Side-chain swaps in a minibinder against Thermogladius calderae SRP19

A loop phenylalanine, beside a helix bearing leucines and basic side chains, marks this site on the signal recognition particle 19 kDa protein (SRP19) of Thermogladius calderae. The binder is a helical miniprotein of 73 residues. Every structure and outcome here is a computed view of the interface, not a laboratory measurement.

Target sequence: MSREYEKRKVVIYPHYIDCSSTRSEGRRVPKSLCVPNPTLEEIEKAARRLGFEVEVEADKKYPRMWRKAGRVVVNKVFSKTRLLKLISMELKKTRG

Starting binder: PSPGERAELQRKKMETLAKMTIVLRAYLRASRIEREGLAAGDMRTARRARRTMEIYDPMGPALNARDEYLDNQ

Here is the predicted structure of the unmutated complex.
């Protein structure tokens, strides 16, 4: 990995790892790794436990979008797909 | 596949993900040390941390490939 990857970001939406979402609705981890109704705080904490510098961007501009929960932003280190699996695993440890 | 074969496949998948977690944590720790060294003007520490990151760098793609292989079994 080069220094250029350190400037790139990966955006993580809660629906990427949410058991309540189907793949067509945007879930990007398998059901065996998903977490039901993950919060931004839980995702942030999981990413920080892995060692990421984390930025949280809550969506306060769209209050009537009751499903919108904002997003977590981390530096891109590995593939997004694998990163999501690792964050999901870490979050499951926090919950159980 | 039999229930026993499915259980063994799941064990291998979880083992691979656990190894990826270890590599990721080591890489990110070294990255933080490099950043702190550069900010402090400690080039010896920063360069050592960068070399550590380079050691872990090829392990990521190999573990990604294994995770992908296991997903397709």
């Amino acid at each position: 990995m080069s220094r250029e990857y350190e400037k790139r970001k990966v955006v993580i939406y809660p629906h990427y790892i949410d058991c309540s979402s189907t793949r067509s609705e945007g879930r990007r981890v398998p059901k065996s790794l998903c977490v039901p109704n993950p919060t931004l705080e839980e995702i942030e904490k999981a990413a920080r436990r892995l060692g990421f510098e984390v930025e949280v961007e809550a969506d306060k501009k769209y209050p009537r979008m009751w499903r919108k929960a904002g997003r977590v932003v981390v530096n891109k280190v590995f593939s997004k797909t694998r990163l999501l699996k690792l964050i999901s695993m870490e979050l499951k440890k926090t919950r159980g | 596949p039999s229930p026993g074969e499915r259980a063994e496949l799941q064990r291998k998948k979880m083992e691979t993900l656990a190894k990826m977690t270890i590599v990721l944590r080591a890489y990110l720790r070294a990255s933080r040390i490099e950043r702190e060294g550069l900010a402090a003007g400690d080039m010896r520490t920063a360069r050592r941390a960068r070399r550590t990151m380079e050691i872990y760098d090829p392990m990521g793609p190999a573990l990604n490939a294994r995770d992908e292989y296991l997903d397709n079994q």

Swaps are always in the binder. Each design is made from, and compared with, the best so far, called the working design.

1. Swapping leucine 17 to valine, arginine 35 to glutamine and glutamate 68 to lysine looks like a step backward in prediction. Leu17 lies against target Leu33, Lys85, Leu86 and Met89, whereas the shorter valine reaches only Met89. Gln35 gives up the salt bridge to target Glu53, and position 68 grazes target Arg82 either way. Lost packing is a plausible cause, though not isolated.

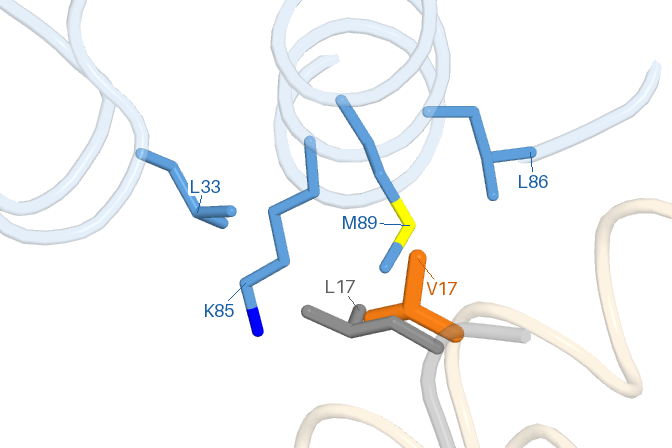
Leucine 17 to valine near target Leu33, Lys85, Leu86 and Met89, with the old side chain gray, the new orange and target residues blue. Each close-up shows one of several predicted models, with close polar atoms joined by dashes; the description keeps to bonds found in a majority of the models.

2. With aspartate 57 to asparagine and asparagine 64 to aspartate, the variant is predicted to bind better. Position 57 lets go of target Met1. Asn64 only rests against target Arg82, while Asp64 adds a salt bridge to it and a hydrogen bond to target Ser79, which probably outweighs that loss. Both swaps are kept.

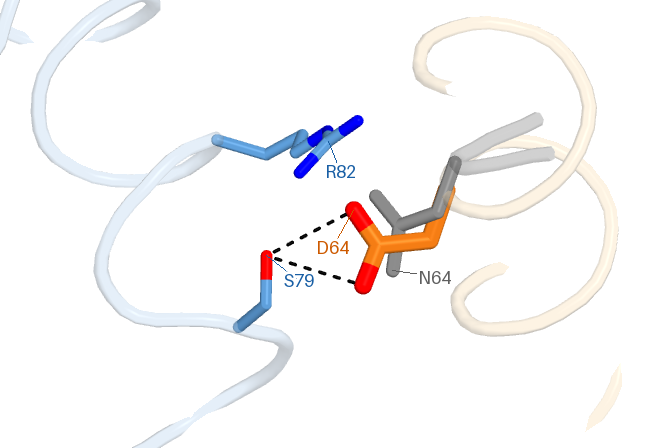
Asparagine 64 to aspartate, with target Ser79 and Arg82.

3. For threonine 21 to aspartate, arginine 50 to glycine and methionine 53 to lysine, predicted binding strength grows. The contacts do not explain this: Asp21 sits near the like charge of target Glu90, Gly50 loses a salt bridge to target Glu6, and position 53 makes no lasting contact. All three swaps enter the working design.

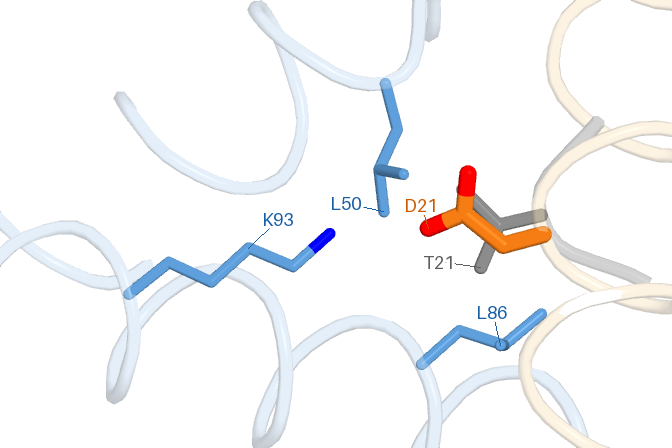
Threonine 21 to aspartate, with target Leu50, Leu86 and Lys93.

4. Changing valine 23 to glutamate, leucine 24 to phenylalanine and leucine 63 to phenylalanine badly hurts predicted binding, leaving no reliable placement. In the working design, Val23 touches target Phe78, Leu24 nestles among target Leu50, Phe52, Val77, Phe78 and Leu86, and Leu63 has no stable target partner. A bulky ring or a charge may fit this hydrophobic patch poorly.

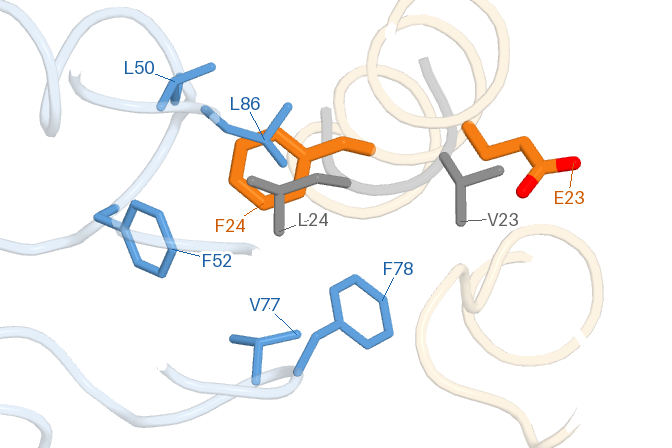
Leucine 24 to phenylalanine and valine 23 to glutamate, overlaid on the earlier pose, with target Leu50, Phe52, Val77, Phe78 and Leu86.

5. Swapping aspartate 21 to threonine, glutamate 54 to aspartate and aspartate 64 to asparagine renders the binder less potent, as modelled. Thr21 removes the like charge near target Glu90, and position 54 stays off the interface. Asn64 hydrogen-bonds to target Arg82 instead of Ser79. Losing an acid beside this basic helix may be the cost.

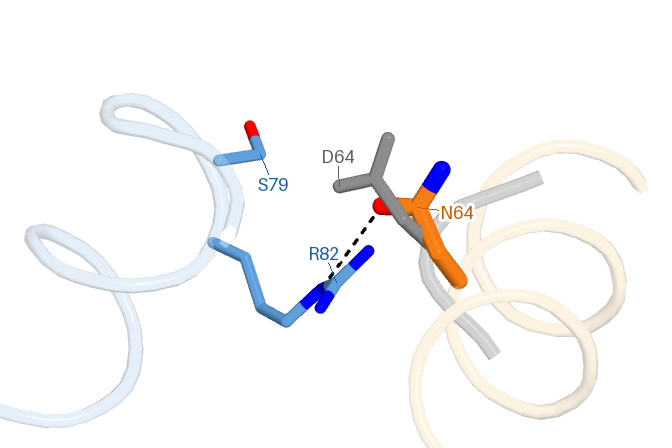
Aspartate 64 to asparagine, with target Ser79 and Arg82.

6. For arginine 25 to methionine, tyrosine 27 to phenylalanine and leucine 38 to phenylalanine, the computed effect is strongly unfavorable, and the binder's position becomes uncertain. Methionine cannot reproduce Arg25's salt bridge to target Glu90 or its hydrogen bond to the backbone of target Arg49, a possible cause. Tyr27 had leaned on target Val77 and Phe78, while Leu38 had no persistent contact.

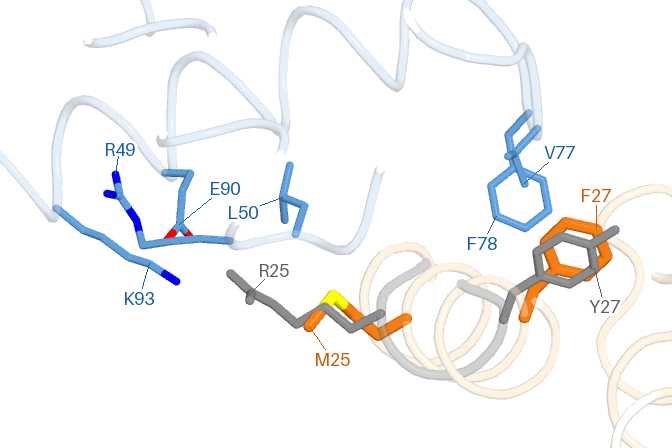
Arginine 25 to methionine and tyrosine 27 to phenylalanine, overlaid on the earlier pose, near target Arg49, Val77, Phe78 and Glu90.

7. The mutant with arginine 35 to glutamine and aspartate 64 to alanine looks like a predicted setback. Gln35 loses the salt bridge to target Glu53. Ala64 touches target Arg82 but cannot keep the hydrogen bond to target Ser79. Either loss could contribute.

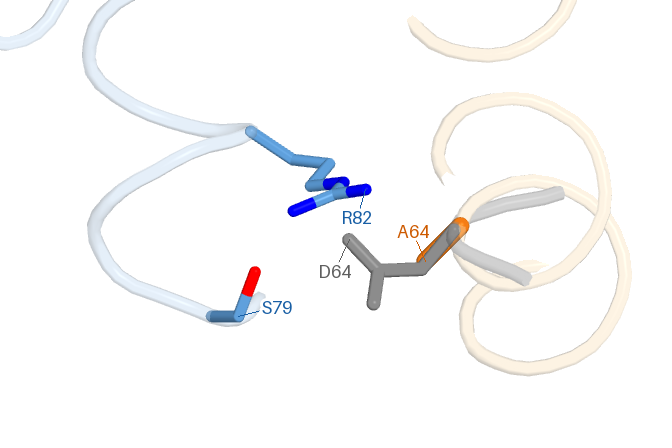
Aspartate 64 to alanine, with target Ser79 and Arg82.

8. The glycine 60 to lysine variant is expected to bind far better. Glycine hardly reaches target Phe78, whereas lysine lies against both Val77 and Phe78, presumably using its long hydrocarbon stem to cover them. Binder Asp64 also settles against target Phe78 and Ser79. This lone swap earns the credit and is carried forward.

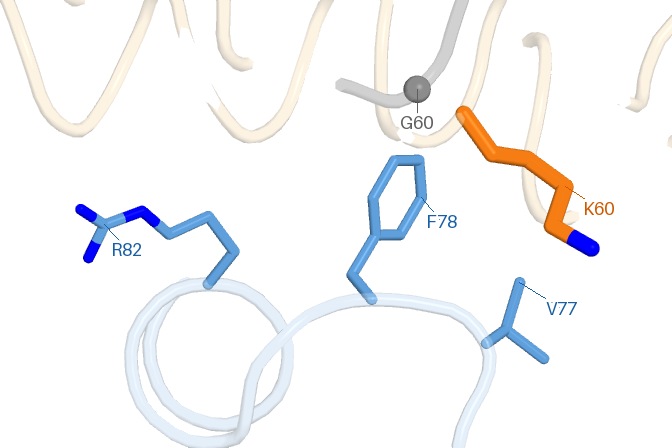
Glycine 60 to lysine, with target Val77, Phe78 and Arg82.

9. With aspartate 64 to glutamine, aspartate 67 to tyrosine and glutamate 68 to histidine, predicted binding strength shrinks sharply, and no dependable complex emerges. All three acids had met target Arg82, Asp64 and Asp67 through salt bridges, and Asp67 also paired with target Lys85. Removing them probably leaves this basic patch poorly matched.

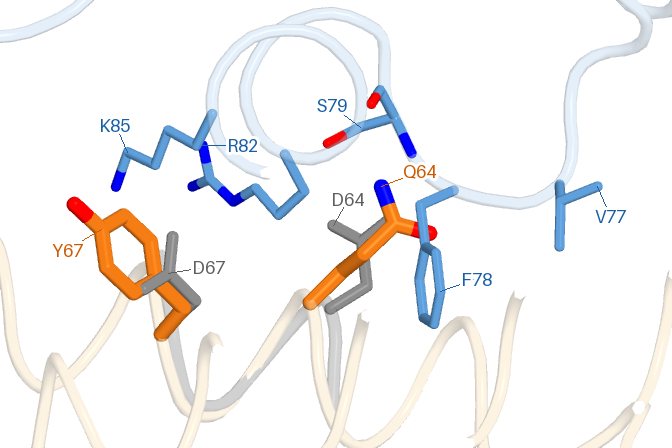
Aspartate 64 to glutamine and aspartate 67 to tyrosine, overlaid on the earlier pose, near target Ser79, Arg82 and Lys85.

10. Changing arginine 25 to methionine, arginine 35 to lysine and aspartate 64 to asparagine greatly hurts modelled binding, with no trustworthy pose. Lys35 keeps the charge that paired with target Glu53, but the other swaps remove charged partners of target Glu90 and Arg82. Those seem likelier causes, as each has already appeared in a losing design.

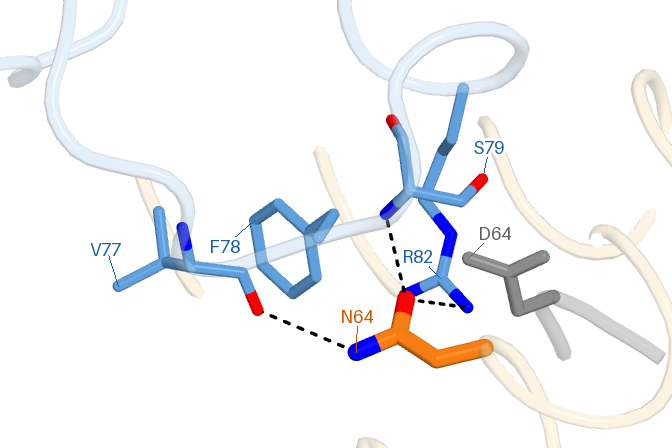
Aspartate 64 to asparagine, with target Val77, Phe78, Ser79 and Arg82.

11. Swapping arginine 35 to alanine leaves predicted potency about the same. The packing and salt bridge with target Glu53 disappear, so this pairing seems dispensable, which points toward the other swaps in designs 1 and 7. The working design retains Arg35.

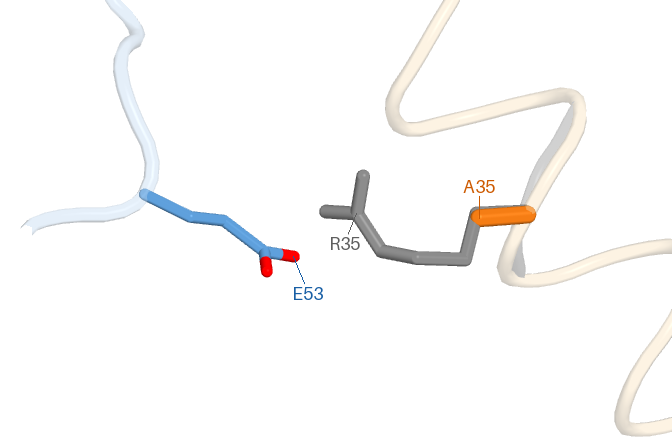
Arginine 35 to alanine, with target Glu53.

12. For tyrosine 27 to phenylalanine and aspartate 67 to proline, the predicted effect is very unfavorable. Phe27 still touches target Val77, but Pro67 loses the salt bridges to target Arg82 and Lys85. The binder shifts, and its Lys60 leaves target Val77 and Phe78. Proline, lacking a backbone hydrogen-bond donor, may distort the second helix.

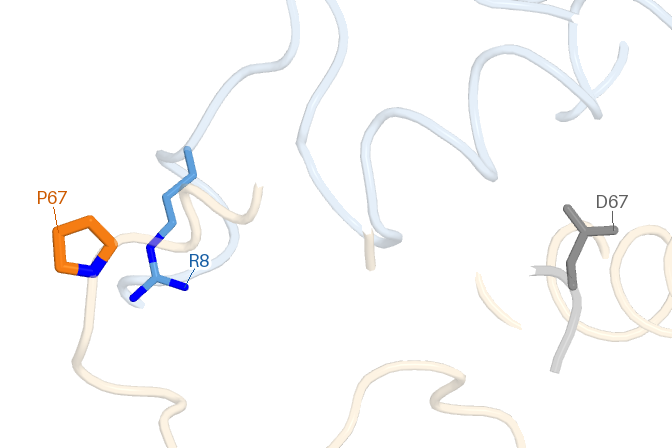
Aspartate 67 to proline, with the old binder overlaid on the new pose and target Arg8 drawn.

13. Combining leucine 24 to glutamine, arginine 35 to alanine and glutamate 68 to asparagine looks like a large step backward in prediction. Gln24 keeps target Phe52, Val77 and Phe78 but loses Leu50 and Leu86. Asn68 gains a hydrogen bond to target Arg82, and Ala35 alone is neutral, so a polar amide in the hydrophobic patch is the likeliest problem.

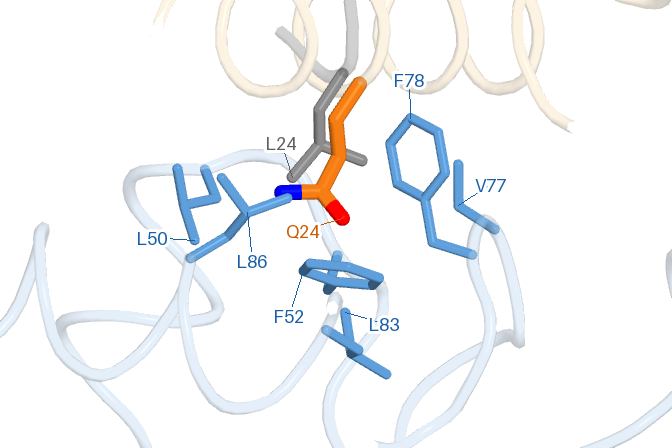
Leucine 24 to glutamine, with target Leu50, Phe52, Val77, Phe78, Leu83 and Leu86.

14. The variant with aspartate 67 to glutamine and glutamate 68 to tyrosine is predicted to bind worse. Both new side chains touch target Arg82, but position 67 no longer forms salt bridges with target Arg82 and Lys85. Binder Leu24 also slips off target Leu86. Lost charge pairing, lost packing or both may be responsible.

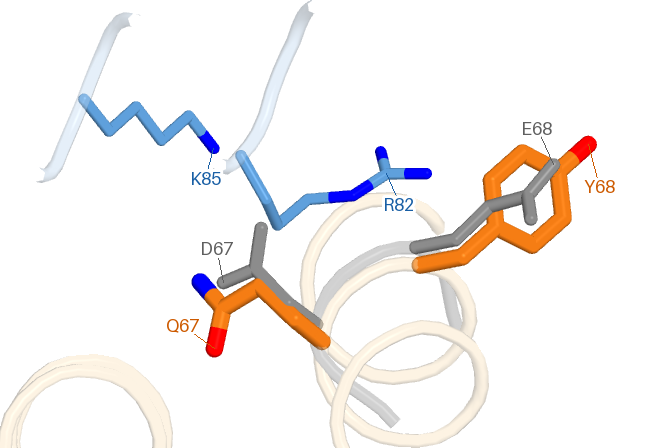
Aspartate 67 to glutamine and glutamate 68 to tyrosine, with target Arg82 and Lys85.

15. Changing leucine 28 to valine, aspartate 67 to serine and glutamate 68 to arginine is roughly neutral for computed binding. Val28 still meets target Gly51 and Phe52. Ser67 trades its salt bridges for a hydrogen bond to target Arg82, which Arg68 only brushes. Binder Met14 and Leu17 gain hydrophobic contacts that may compensate, although Leu24 loses target Phe78. Acids at 67 and 68 thus appear not to be essential. The working design stands.

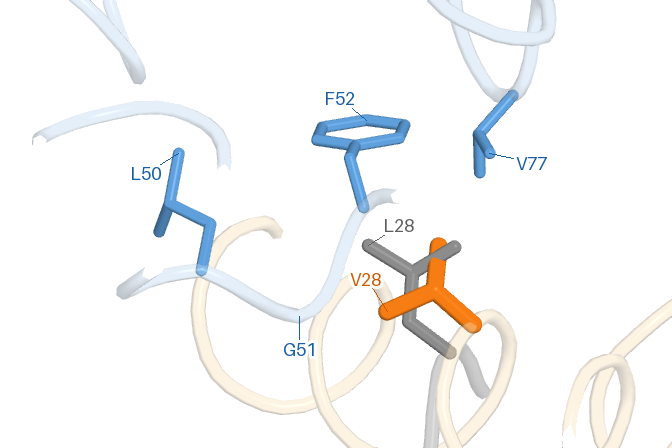
Leucine 28 to valine, with target Leu50, Gly51, Phe52 and Val77.

16. For arginine 35 to lysine and aspartate 64 to glycine, predicted binding strength falls steeply. Lys35 preserves the salt bridge to target Glu53, while Gly64 abandons target Phe78 and Ser79 and scarcely reaches Arg82. Position 64 is the probable cause, and flexible glycine may also loosen the helix.

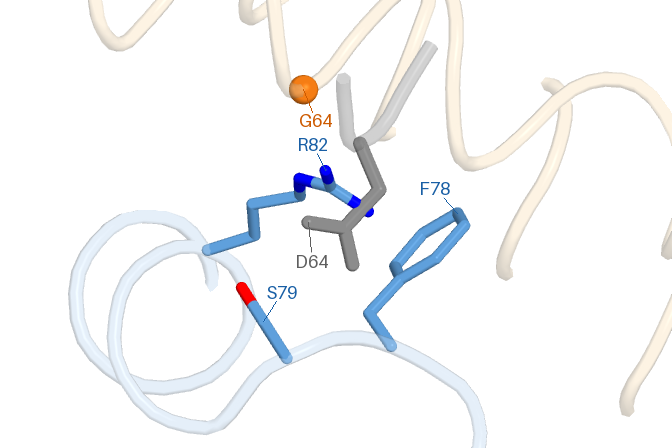
Aspartate 64 to glycine, with target Phe78, Ser79 and Arg82.

Design 8 is the best overall, with a confidently modelled interface and far better predicted binding than the start. It carries the new residues Asp21, Gly50, Lys53, Asn57, Lys60 and Asp64.

Final binder: PSPGERAELQRKKMETLAKMDIVLRAYLRASRIEREGLAAGDMRTARRAGRTKEIYNPMKPALDARDEYLDNQ

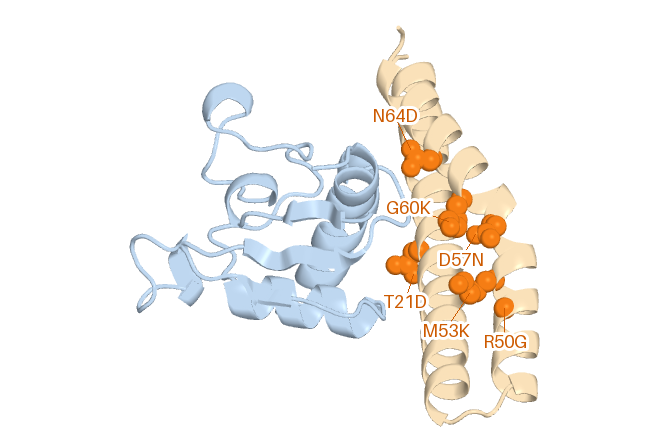
The final complex, with the target pale blue, the binder pale orange and side chains that differ from the start as orange spheres.

On the binder's first helix, the predictions favor a leucine at 24 in the patch around target Phe52 and Phe78, flanked by hydrophobic side chains at 17, 20, 27 and 28, with Arg25 reaching target Glu90. On the second, they favor a long side chain such as lysine at 60 over target Val77 and Phe78, the only gain traced to a single swap, and an aspartate at 64 facing target Ser79 and Arg82. Acids at 67 and 71 complement target Arg82 and Lys85, although 67 can accept serine in one combination and the salt bridge from 35 is optional. Judging from combined swaps, the predictions disfavor polar or bulkier residues at 24, a shorter one at 17, loss of charge at 25 or 64, and proline at 67.